# An antibody against SdhE, side chain by side chain

The target was SdhE from Pseudomonadota, a small assembly factor that helps attach FAD to succinate dehydrogenase. The site on it combined helical surfaces with neighbouring loops, and the binder was an antibody Fv with a heavy chain (HC) and a light chain (LC).

Target sequence: MSELSRVKMRCRRGLKELDVIFQHYLERHYPSASPTELQRLDELLAMQDPLIWDMLLDATPFPDQYADLIAKLRVVND

Starting design: VH: QVQLVQSGAEVKKPGSSVKVSCKASGGSFSNYLDHWVRQAPGQGLEWIGRIRPDTGNTNYNQKFKGRATITADKSTSTAYMELSSLRSEDTAVYYCARDPYETGSYFLYWGQGTLVTVSS VL: QIQLTQSPSSLSASVGDRVTITCSASSSVIGIYWYQQKPGKAPKAWIYYTDTLQSGVPSRFSGSGSGTDYTLTISSLQPEDFATYYCQQLNIPYITFGGGTKVEIK

Co-folded model of the target and the binder:
Amino acid sequence: MSELSRVKMRCRRGLKELDVIFQHYLERHYPSASPTELQRLDELLAMQDPLIWDMLLDATPFPDQYADLIAKLRVVND
Amino acid sequence: QVQLVQSGAEVKKPGSSVKVSCKASGGSFSNYLDHWVRQAPGQGLEWIGRIRPDTGNTNYNQKFKGRATITADKSTSTAYMELSSLRSEDTAVYYCARDPYETGSYFLYWGQGTLVTVSS
Amino acid sequence: QIQLTQSPSSLSASVGDRVTITCSASSSVIGIYWYQQKPGKAPKAWIYYTDTLQSGVPSRFSGSGSGTDYTLTISSLQPEDFATYYCQQLNIPYITFGGGTKVEIK
Repeated sequence: MSELSRVKMRCRRGLKELDVIFQHYLERHYPSASPTELQRLDELLAMQDPLIWDMLLDATPFPDQYADLIAKLRVVND
Repeated sequence: QVQLVQSGAEVKKPGSSVKVSCKASGGSFSNYLDHWVRQAPGQGLEWIGRIRPDTGNTNYNQKFKGRATITADKSTSTAYMELSSLRSEDTAVYYCARDPYETGSYFLYWGQGTLVTVSS
Repeated sequence: QIQLTQSPSSLSASVGDRVTITCSASSSVIGIYWYQQKPGKAPKAWIYYTDTLQSGVPSRFSGSGSGTDYTLTISSLQPEDFATYYCQQLNIPYITFGGGTKVEIK
């Protein structure tokens, strides 16, 4: 199984909106993601869906290290 | 299966505050979101904000920042929306709505609405 | 902020007509939700995520679209379908509604 296929599997959350957000990220940003960004993505994908949503919806503070990744995930139409 | 029942109509003077309640009964899921939406007479729907009762996390439409406060009491399955510094243009029906799924964006259940009239 | 423009703002139609309502976004969105509202009543969830009918919604309703342009279609209008229909986009972090389309009896 390729690394991309493994990441795609982890991005399938079973919630339609999250699945689409992660699919867009994988298409637009994953190919050029730095090792640091990939580490942040790995950490984010280990979180529970309600927390991921609250970070995306700007409803909870989160560590600055996620700011760039969250900004990319919020843009679903580029 | 979920029913949302809101507090009764209110008549308020400009400059005062109003607090509307929304009590849920029936089945529920963890990590749901409660939203508040208003509709001025003859107008469309306007999102005010939301709360995740399990965490207390909130998010507001920028238009209402500083005036709206959304809270929840998990023990009574009740959400609240308070709007301060009322003006005549705040006259509207205020709805609570619930997304019982973890998505946060789909208003599956709606309360019956609470008419708030602001007049001098 | 993504603006949603519904067209037409109102329409008159007869029972049996095919009705199409549009919802256009100022930039691409990942999907659209639809709500039906009758006078004096709360909105009802109608179409989930562009094209999936909520439980109990008649099969004469359909939704479609992608990017910026979305539609709700009623293949053969029935008396109970006279209502106002609102679109809502999935927006992060904000939620916005279209202005509504009122469907009236001719």

Numbering runs sequentially along each chain, not by an antibody scheme. Binder residues carry HC or LC, and unlabelled residues belong to SdhE. The site drew on three stretches, roughly Gly14 to His24, Pro50 to Pro61 and Leu73 to Asp78, which mixed nonpolar side chains with acidic and basic ones.

All structures and binding effects were predicted by computer, and none was measured. Each step was made on the best design so far, called the working design, and compared with it.

## Around Pro50 and Leu57

Step 1 combined HC N31D, HC E102Q and LC Y49N, and computed binding was about unaltered. HC Gln102 removed a negative charge near Asp49 but only grazed Leu15, against which the glutamate had packed. HC Asp31 lost the asparagine's contact with Pro50, while LC Asn49 still met Lys16. HC Asn59 also lost its hydrogen bonds to the target backbone, so any relief of repulsion may have been offset. The starting design was retained.

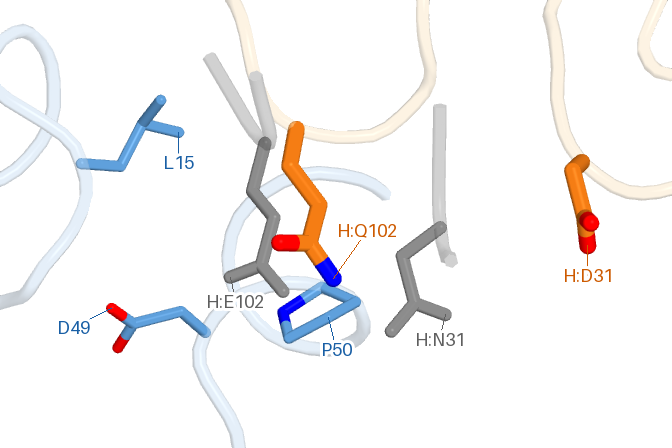
HC E102Q and HC N31D beside Leu15, Asp49 and Pro50, with old side chains in gray, new ones in orange and target residues in blue. Only one of the repeated predictions is pictured each time, with dashes for its possible hydrogen bonds; only those that persist from model to model count as bonds in the text.

In step 2, the variant with HC N31T and LC P93Y showed reduced predicted binding. HC Asn31 had rested on Pro50, and LC Pro93 on Leu57 and Asp58. The variant could not be placed reliably, so its contacts were unknown. A bulky tyrosine may have fitted poorly, but neither substitution could be singled out.

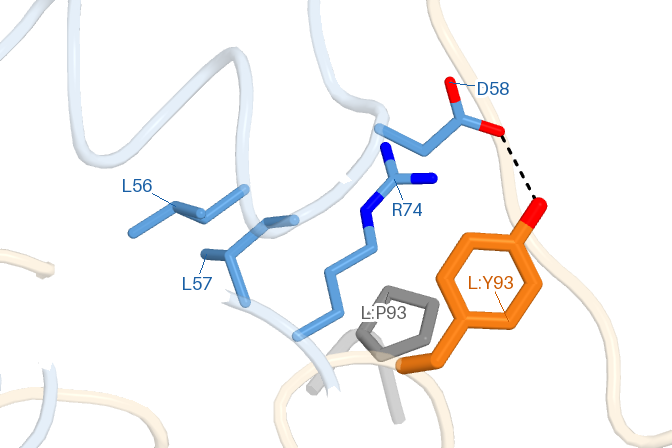
LC P93Y with Leu56, Leu57, Asp58 and Arg74.

Step 3, HC E102R with LC Y33N, likely lost to the working design on predicted binding. Arginine might have complemented Asp49, but the much shorter LC Asn33 put the tyrosine's hydrogen bond to Glu17 at risk. No trustworthy structure emerged to test either idea.

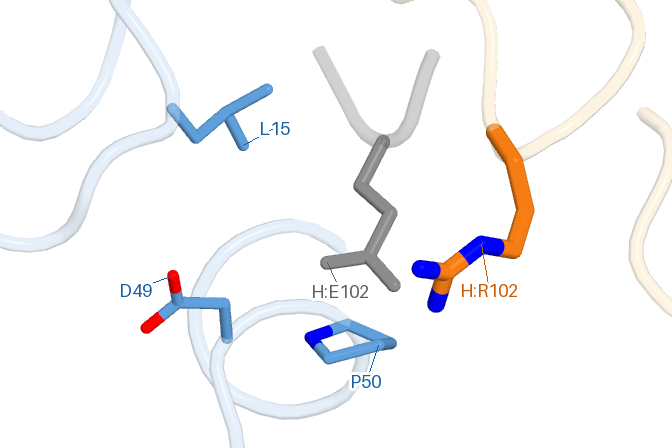
HC E102R with Leu15, Asp49 and Pro50.

## The Asp58 to Pro61 loop and the adjoining helix

In step 4, HC N57H was predicted to be inconsequential for binding. The asparagine had hydrogen-bonded to Asp54 and lain against Ala59 and Thr60. Histidine kept Ala59 and bonded to the backbone of Asp58 instead. Nearby contacts were both gained and lost, suggesting an even exchange, and the substitution was not kept.

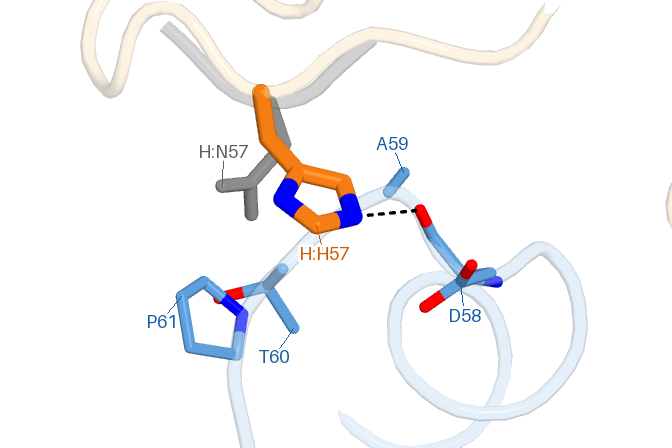
HC N57H beside Asp58 to Pro61, with the old binder laid onto the new pose.

The computed outcome of step 5, HC N57F with HC E102A, was no real change in binding. Phenylalanine spread along Asp58 to Pro61 but gave up the hydrogen bond to Asp54. Alanine removed the charge near Asp49 along with most of the contact with Leu15. Each substitution seemed to carry its own cost, and neither was retained.

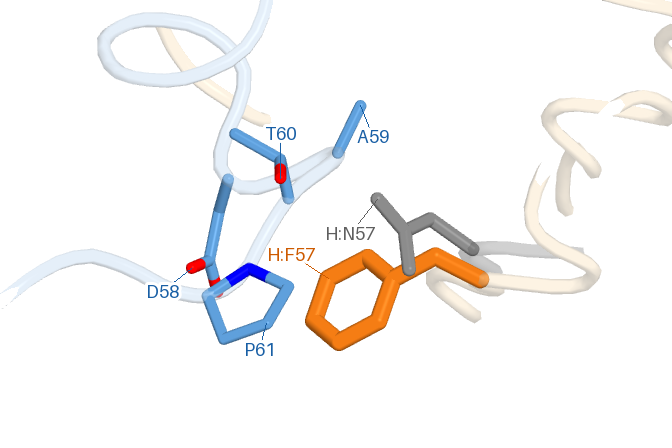
HC N57F beside Asp58 to Pro61, with the old binder laid onto the new pose.

Step 6 brought HC R50K, HC E102A and LC I92Y, and the predicted interface was likely worse than the working design's. HC Arg50 had touched Leu57, HC Glu102 had touched Leu15, and LC Ile92 had nestled among Ile21, Leu56 and Arg74. Tyrosine might have crowded that largely nonpolar spot, but with several substitutions and no dependable pose, this remained a guess.

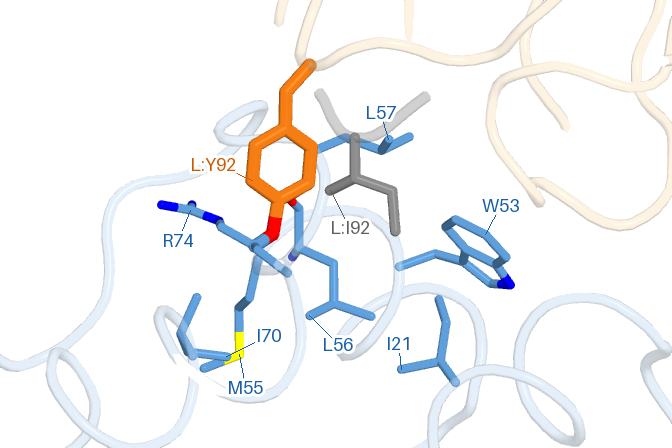
LC I92Y with surrounding residues including Ile21, Trp53, Leu56, Leu57 and Arg74.

For LC P93N alone, step 7, weaker binding was computed. The proline had packed against Leu57 and Asp58, whereas the asparagine's placement was uncertain. One plausible reading was that a polar amide, which is costly to strip of water, made a poor partner for Leu57.

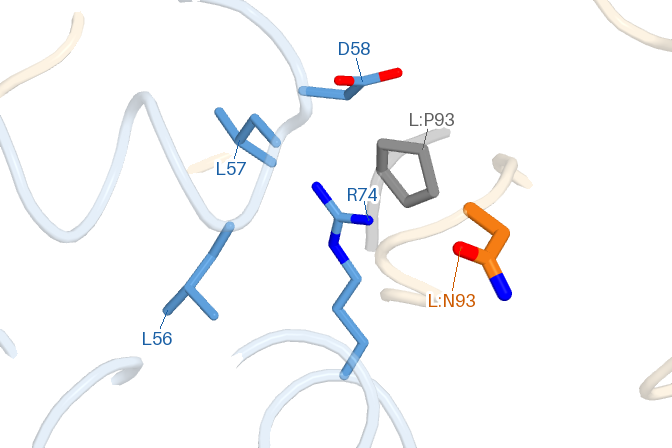
LC P93N with Leu56, Leu57, Asp58 and Arg74.

## The surface around Glu17

In step 8, the LC G31L variant showed improved predicted binding. Glycine, lacking a side chain, had made no lasting contact, whereas leucine lay against Glu17. The backbone of HC Ser105 also gained a hydrogen bond to Glu17, HC Asn57 gained one to the backbone of Ala59, and LC Ile30 reached Ile21. Even glutamate has a nonpolar stem, and leucine probably filled space beside it while leaving its charged tip available. The substitution joined the working design.

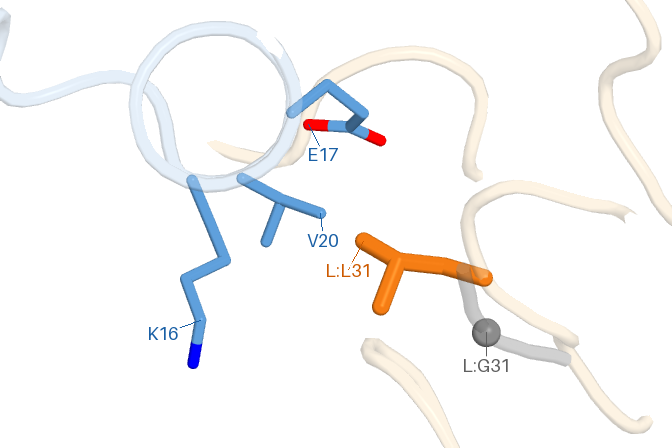
LC G31L with Lys16, Glu17 and Val20.

Step 9, HC T103V, likely beat the working design on predicted binding and was carried forward. Threonine had only brushed Leu15 and Glu17, but valine packed against Leu15, Leu18, Asp49 and Trp53. The two side chains have similar shapes, so replacing a hydroxyl with a methyl probably suited these mostly hydrophobic neighbours. HC Arg50 also gained a salt bridge with Asp54.

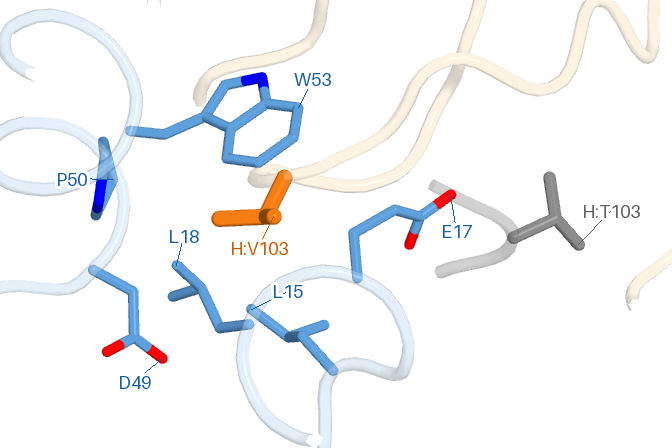
HC T103V among Leu15, Glu17, Leu18, Asp49, Pro50 and Trp53, with the old binder laid onto the new pose.

## The Ala59 loop and the C-terminal stretch

In step 10, HC T58V with LC S28T made little difference to modelled binding and was set aside. HC residue 58 hardly reached Ala59 in either form, and LC Thr28 met Asn77 as serine had. The salt bridge from HC Arg50 to Asp54 disappeared without an evident penalty.

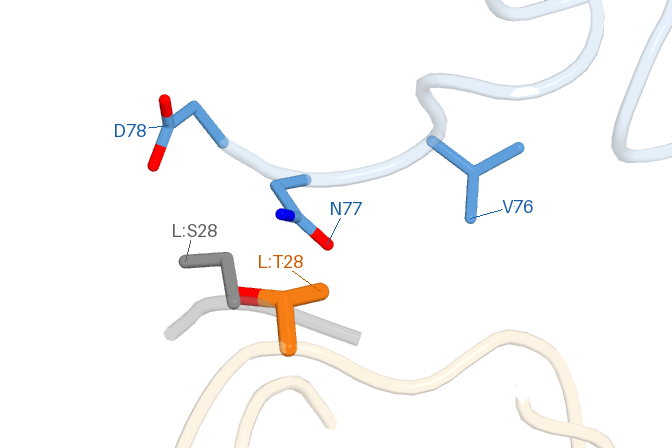
LC S28T with Val76, Asn77 and Asp78.

The outcome of step 11, HC N57I with LC P93L, was a large gain in predicted binding, and both were kept. HC Ile57 gave up the hydrogen bond to Asp54 and extended its packing from Ala59 to Thr60 and Pro61. LC Leu93 held on to Leu57 and added Arg74.

The pose also shifted. HC Leu33 came against Leu57, and HC Arg50 exchanged its salt bridge for a hydrogen bond to the Leu57 backbone. Broader nonpolar packing may have favored this arrangement, although the credit could not be divided between the substitutions. Proline itself was evidently not required at LC position 93.

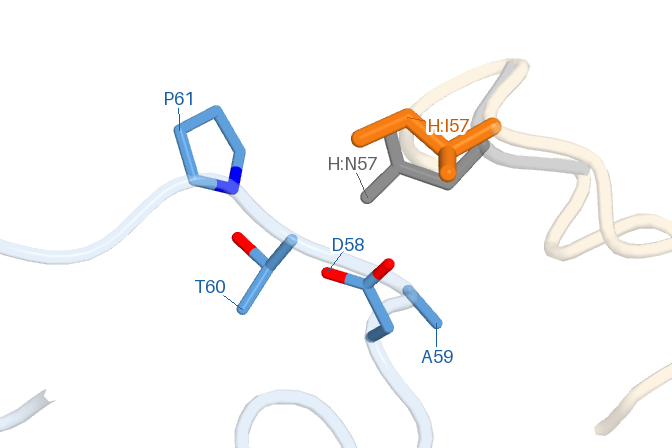
HC N57I beside Asp58 to Pro61, with the old binder laid onto the new pose.

With HC I57R in step 12, the predicted interface was likely equal to the working design's, so isoleucine stayed. Arginine preserved the packing on Ala59 to Pro61 and added a salt bridge to Asp58 and a hydrogen bond to its backbone. Those additions may only have repaid the cost of taking charged groups out of water.

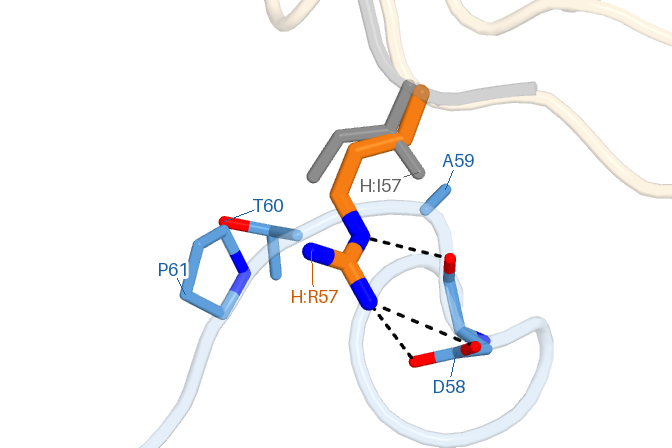
HC I57R with Asp58, Ala59, Thr60 and Pro61.

## The Lys16 to His24 helix, Pro50 and the tail

Step 13 combined HC V103K, HC G104S and LC I30L, and tighter binding was computed. In the shifted pose, HC Val103 no longer had a stable contact. Its replacement, lysine, formed a backbone-to-backbone hydrogen bond with Lys16, which was no evidence of a need for positive charge. HC Ser104 only skimmed Leu15 and Glu17, while LC Leu30 kept Val20 and Val76 and added His24. Either the new bond or the wider packing could have helped, and all three substitutions went forward.

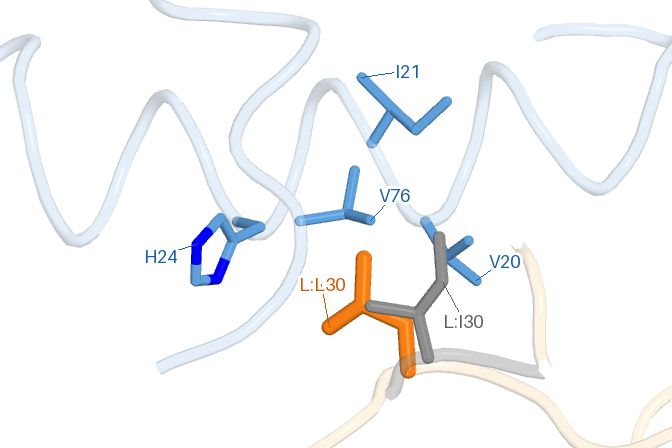
LC I30L with Val20, Ile21, His24 and Val76.

In step 14, the HC N31V variant showed reduced binding in the prediction. Valine touched Pro50 just as asparagine had, and HC Tyr101 even gained packing against Asp54. The contacts did not explain the loss.

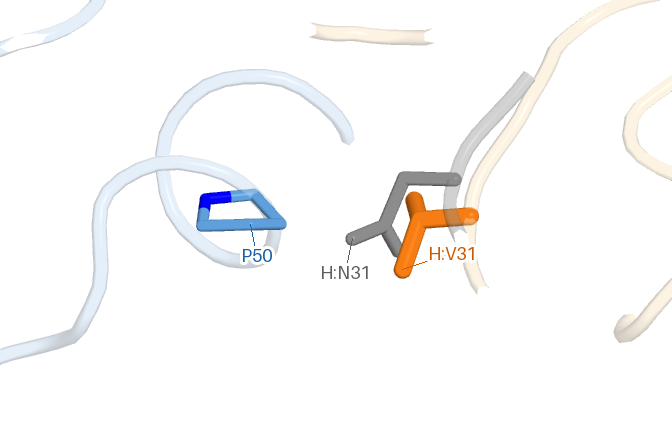
HC N31V beside Pro50.

Step 15, LC L30Y with LC Q89Y, likely tied with the working design on predicted binding and was not adopted. LC Tyr30 retained Val20 and Val76 but lost His24. LC Tyr89 hydrogen-bonded to Asn77, which the glutamine had scarcely reached. The effects may have cancelled, or both may have been small.

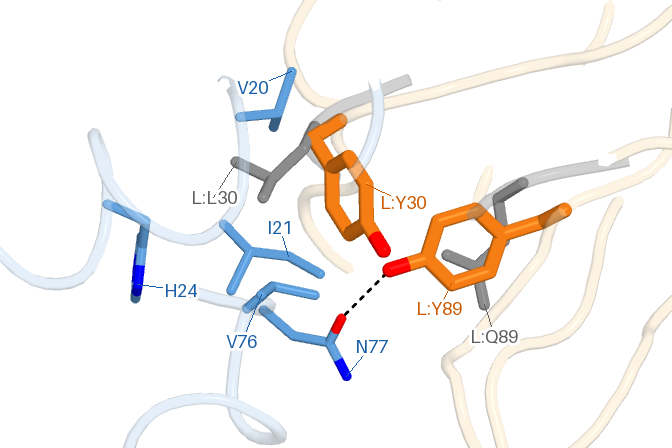
LC L30Y and LC Q89Y with Val20, Ile21, His24, Val76 and Asn77.

In step 16, LC Q89H was inconsequential for computed binding, and glutamine remained. A glancing contact with Asn77 became a glancing contact with Val76, and LC Leu30 gained a main-chain hydrogen bond with the Val76 backbone. LC position 89 appeared to be a tolerant edge of the interface.

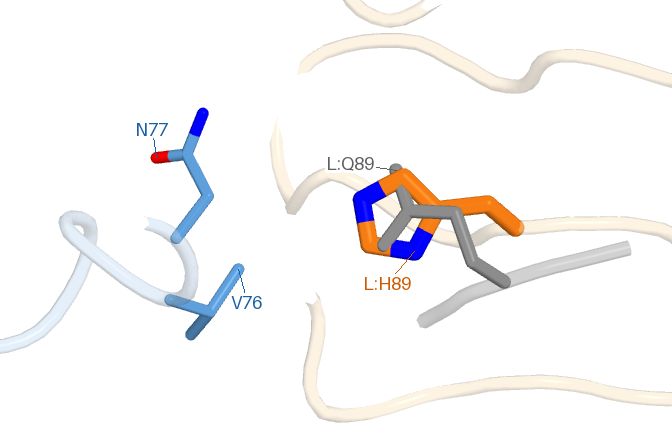
LC Q89H with Val76 and Asn77.

## Between Glu17 and Trp53

The outcome of step 17, HC R50S with HC Y101H and LC S28G, was a large loss of predicted binding. HC Ser50 lost both the arginine's packing on Leu57 and its bond to that residue's backbone. HC His101 kept Trp53 and the hydrogen bond to Asp54 but let go of Pro50, and LC Gly28 lost the backbone pairing with Asp78. The bonds from HC Lys103 to Lys16 and HC Ser105 to Glu17 vanished too. This suggested a loosening across the interface that could not be assigned to any one substitution.

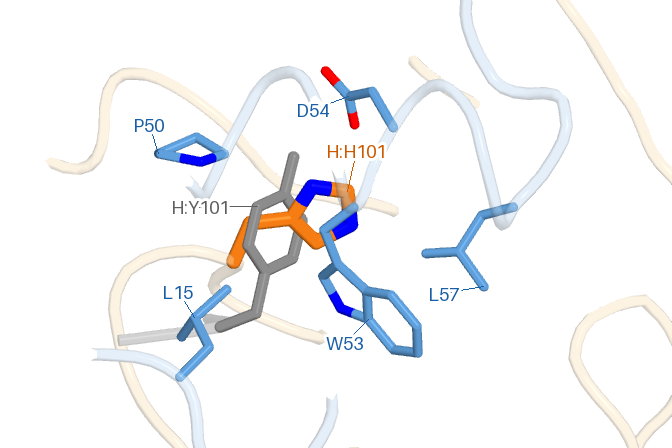
HC Y101H with Leu15, Pro50, Trp53, Asp54 and Leu57.

For step 18, HC S105N with LC L31R and LC Y49E, the predicted interface was likely far worse than the working design's. HC Ser105 had packed against and hydrogen-bonded to both Glu17 and Trp53, LC Leu31 had covered Glu17 and Val20, and LC Tyr49 had leaned on Lys16. On paper, the new charges complemented Glu17 and Lys16, yet no reliable pose emerged. Crowding or lost packing may have outweighed any attraction.

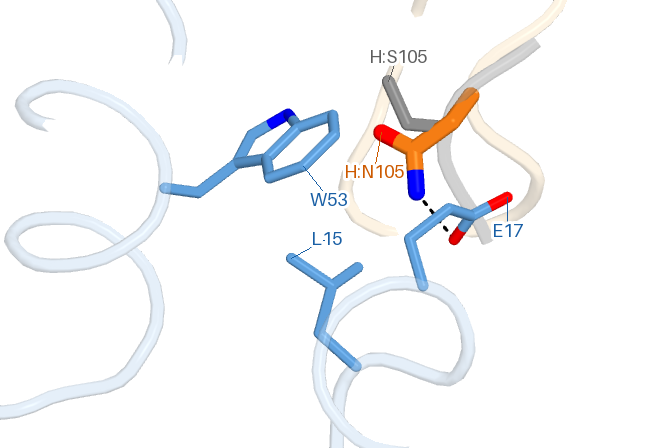
HC S105N with Leu15, Glu17 and Trp53.

## The interface as a whole

The best design was the one from step 13, with far better predicted binding than the start. It carried HC N57I, HC T103K (by way of valine), HC G104S, LC I30L, LC G31L and LC P93L.

Final design: VH: QVQLVQSGAEVKKPGSSVKVSCKASGGSFSNYLDHWVRQAPGQGLEWIGRIRPDTGITNYNQKFKGRATITADKSTSTAYMELSSLRSEDTAVYYCARDPYEKSSYFLYWGQGTLVTVSS VL: QIQLTQSPSSLSASVGDRVTITCSASSSVLLIYWYQQKPGKAPKAWIYYTDTLQSGVPSRFSGSGSGTDYTLTISSLQPEDFATYYCQQLNILYITFGGGTKVEIK

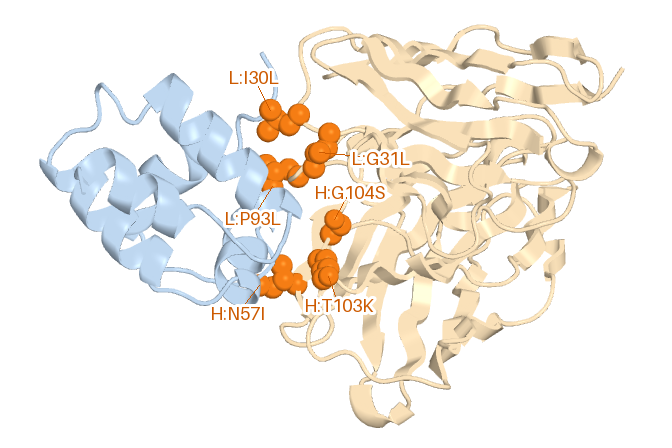
The whole final complex, with SdhE in pale blue, the binder in pale orange and side chains that differ from the start as orange spheres.

The predictions favored medium-sized aliphatic side chains across the light-chain contact surface. LC Leu31 lay on Glu17 and Val20, LC Leu30 spanned Val20, His24 and Val76, LC Ile92 sat among Ile21, Trp53, Leu56 and Leu57, and LC Leu93 met Arg74. Of these, only LC Leu31 had its benefit shown in isolation. Along the Ala59 loop, HC position 57 did about equally well with isoleucine or arginine, both of which offered carbon surface for packing.

The favored design also held a set of polar contacts. The small HC Ser105 and the aromatic LC Tyr33 bonded to Glu17, HC Tyr101 and HC Arg52 engaged Asp54, and the long HC Arg50 reached the Leu57 backbone. HC Lys103 and LC Ser28 bonded through their main chains, and what suited HC position 103 seemed to depend on the pose.

The predictions disfavored asparagine at LC position 93 and valine at HC position 31. With less certainty about the individual cause, they also disfavored combinations that shortened HC Arg50 or LC Tyr33, put tyrosine at LC position 92 or 93, or rebuilt the contacts with Lys16 and Glu17 using charged or larger polar groups. Charge matching brought no predicted gain in any step that included it. What the predictions favored on SdhE was close nonpolar packing, with the hydrogen bonds around Glu17, Asp54 and Leu57 satisfied.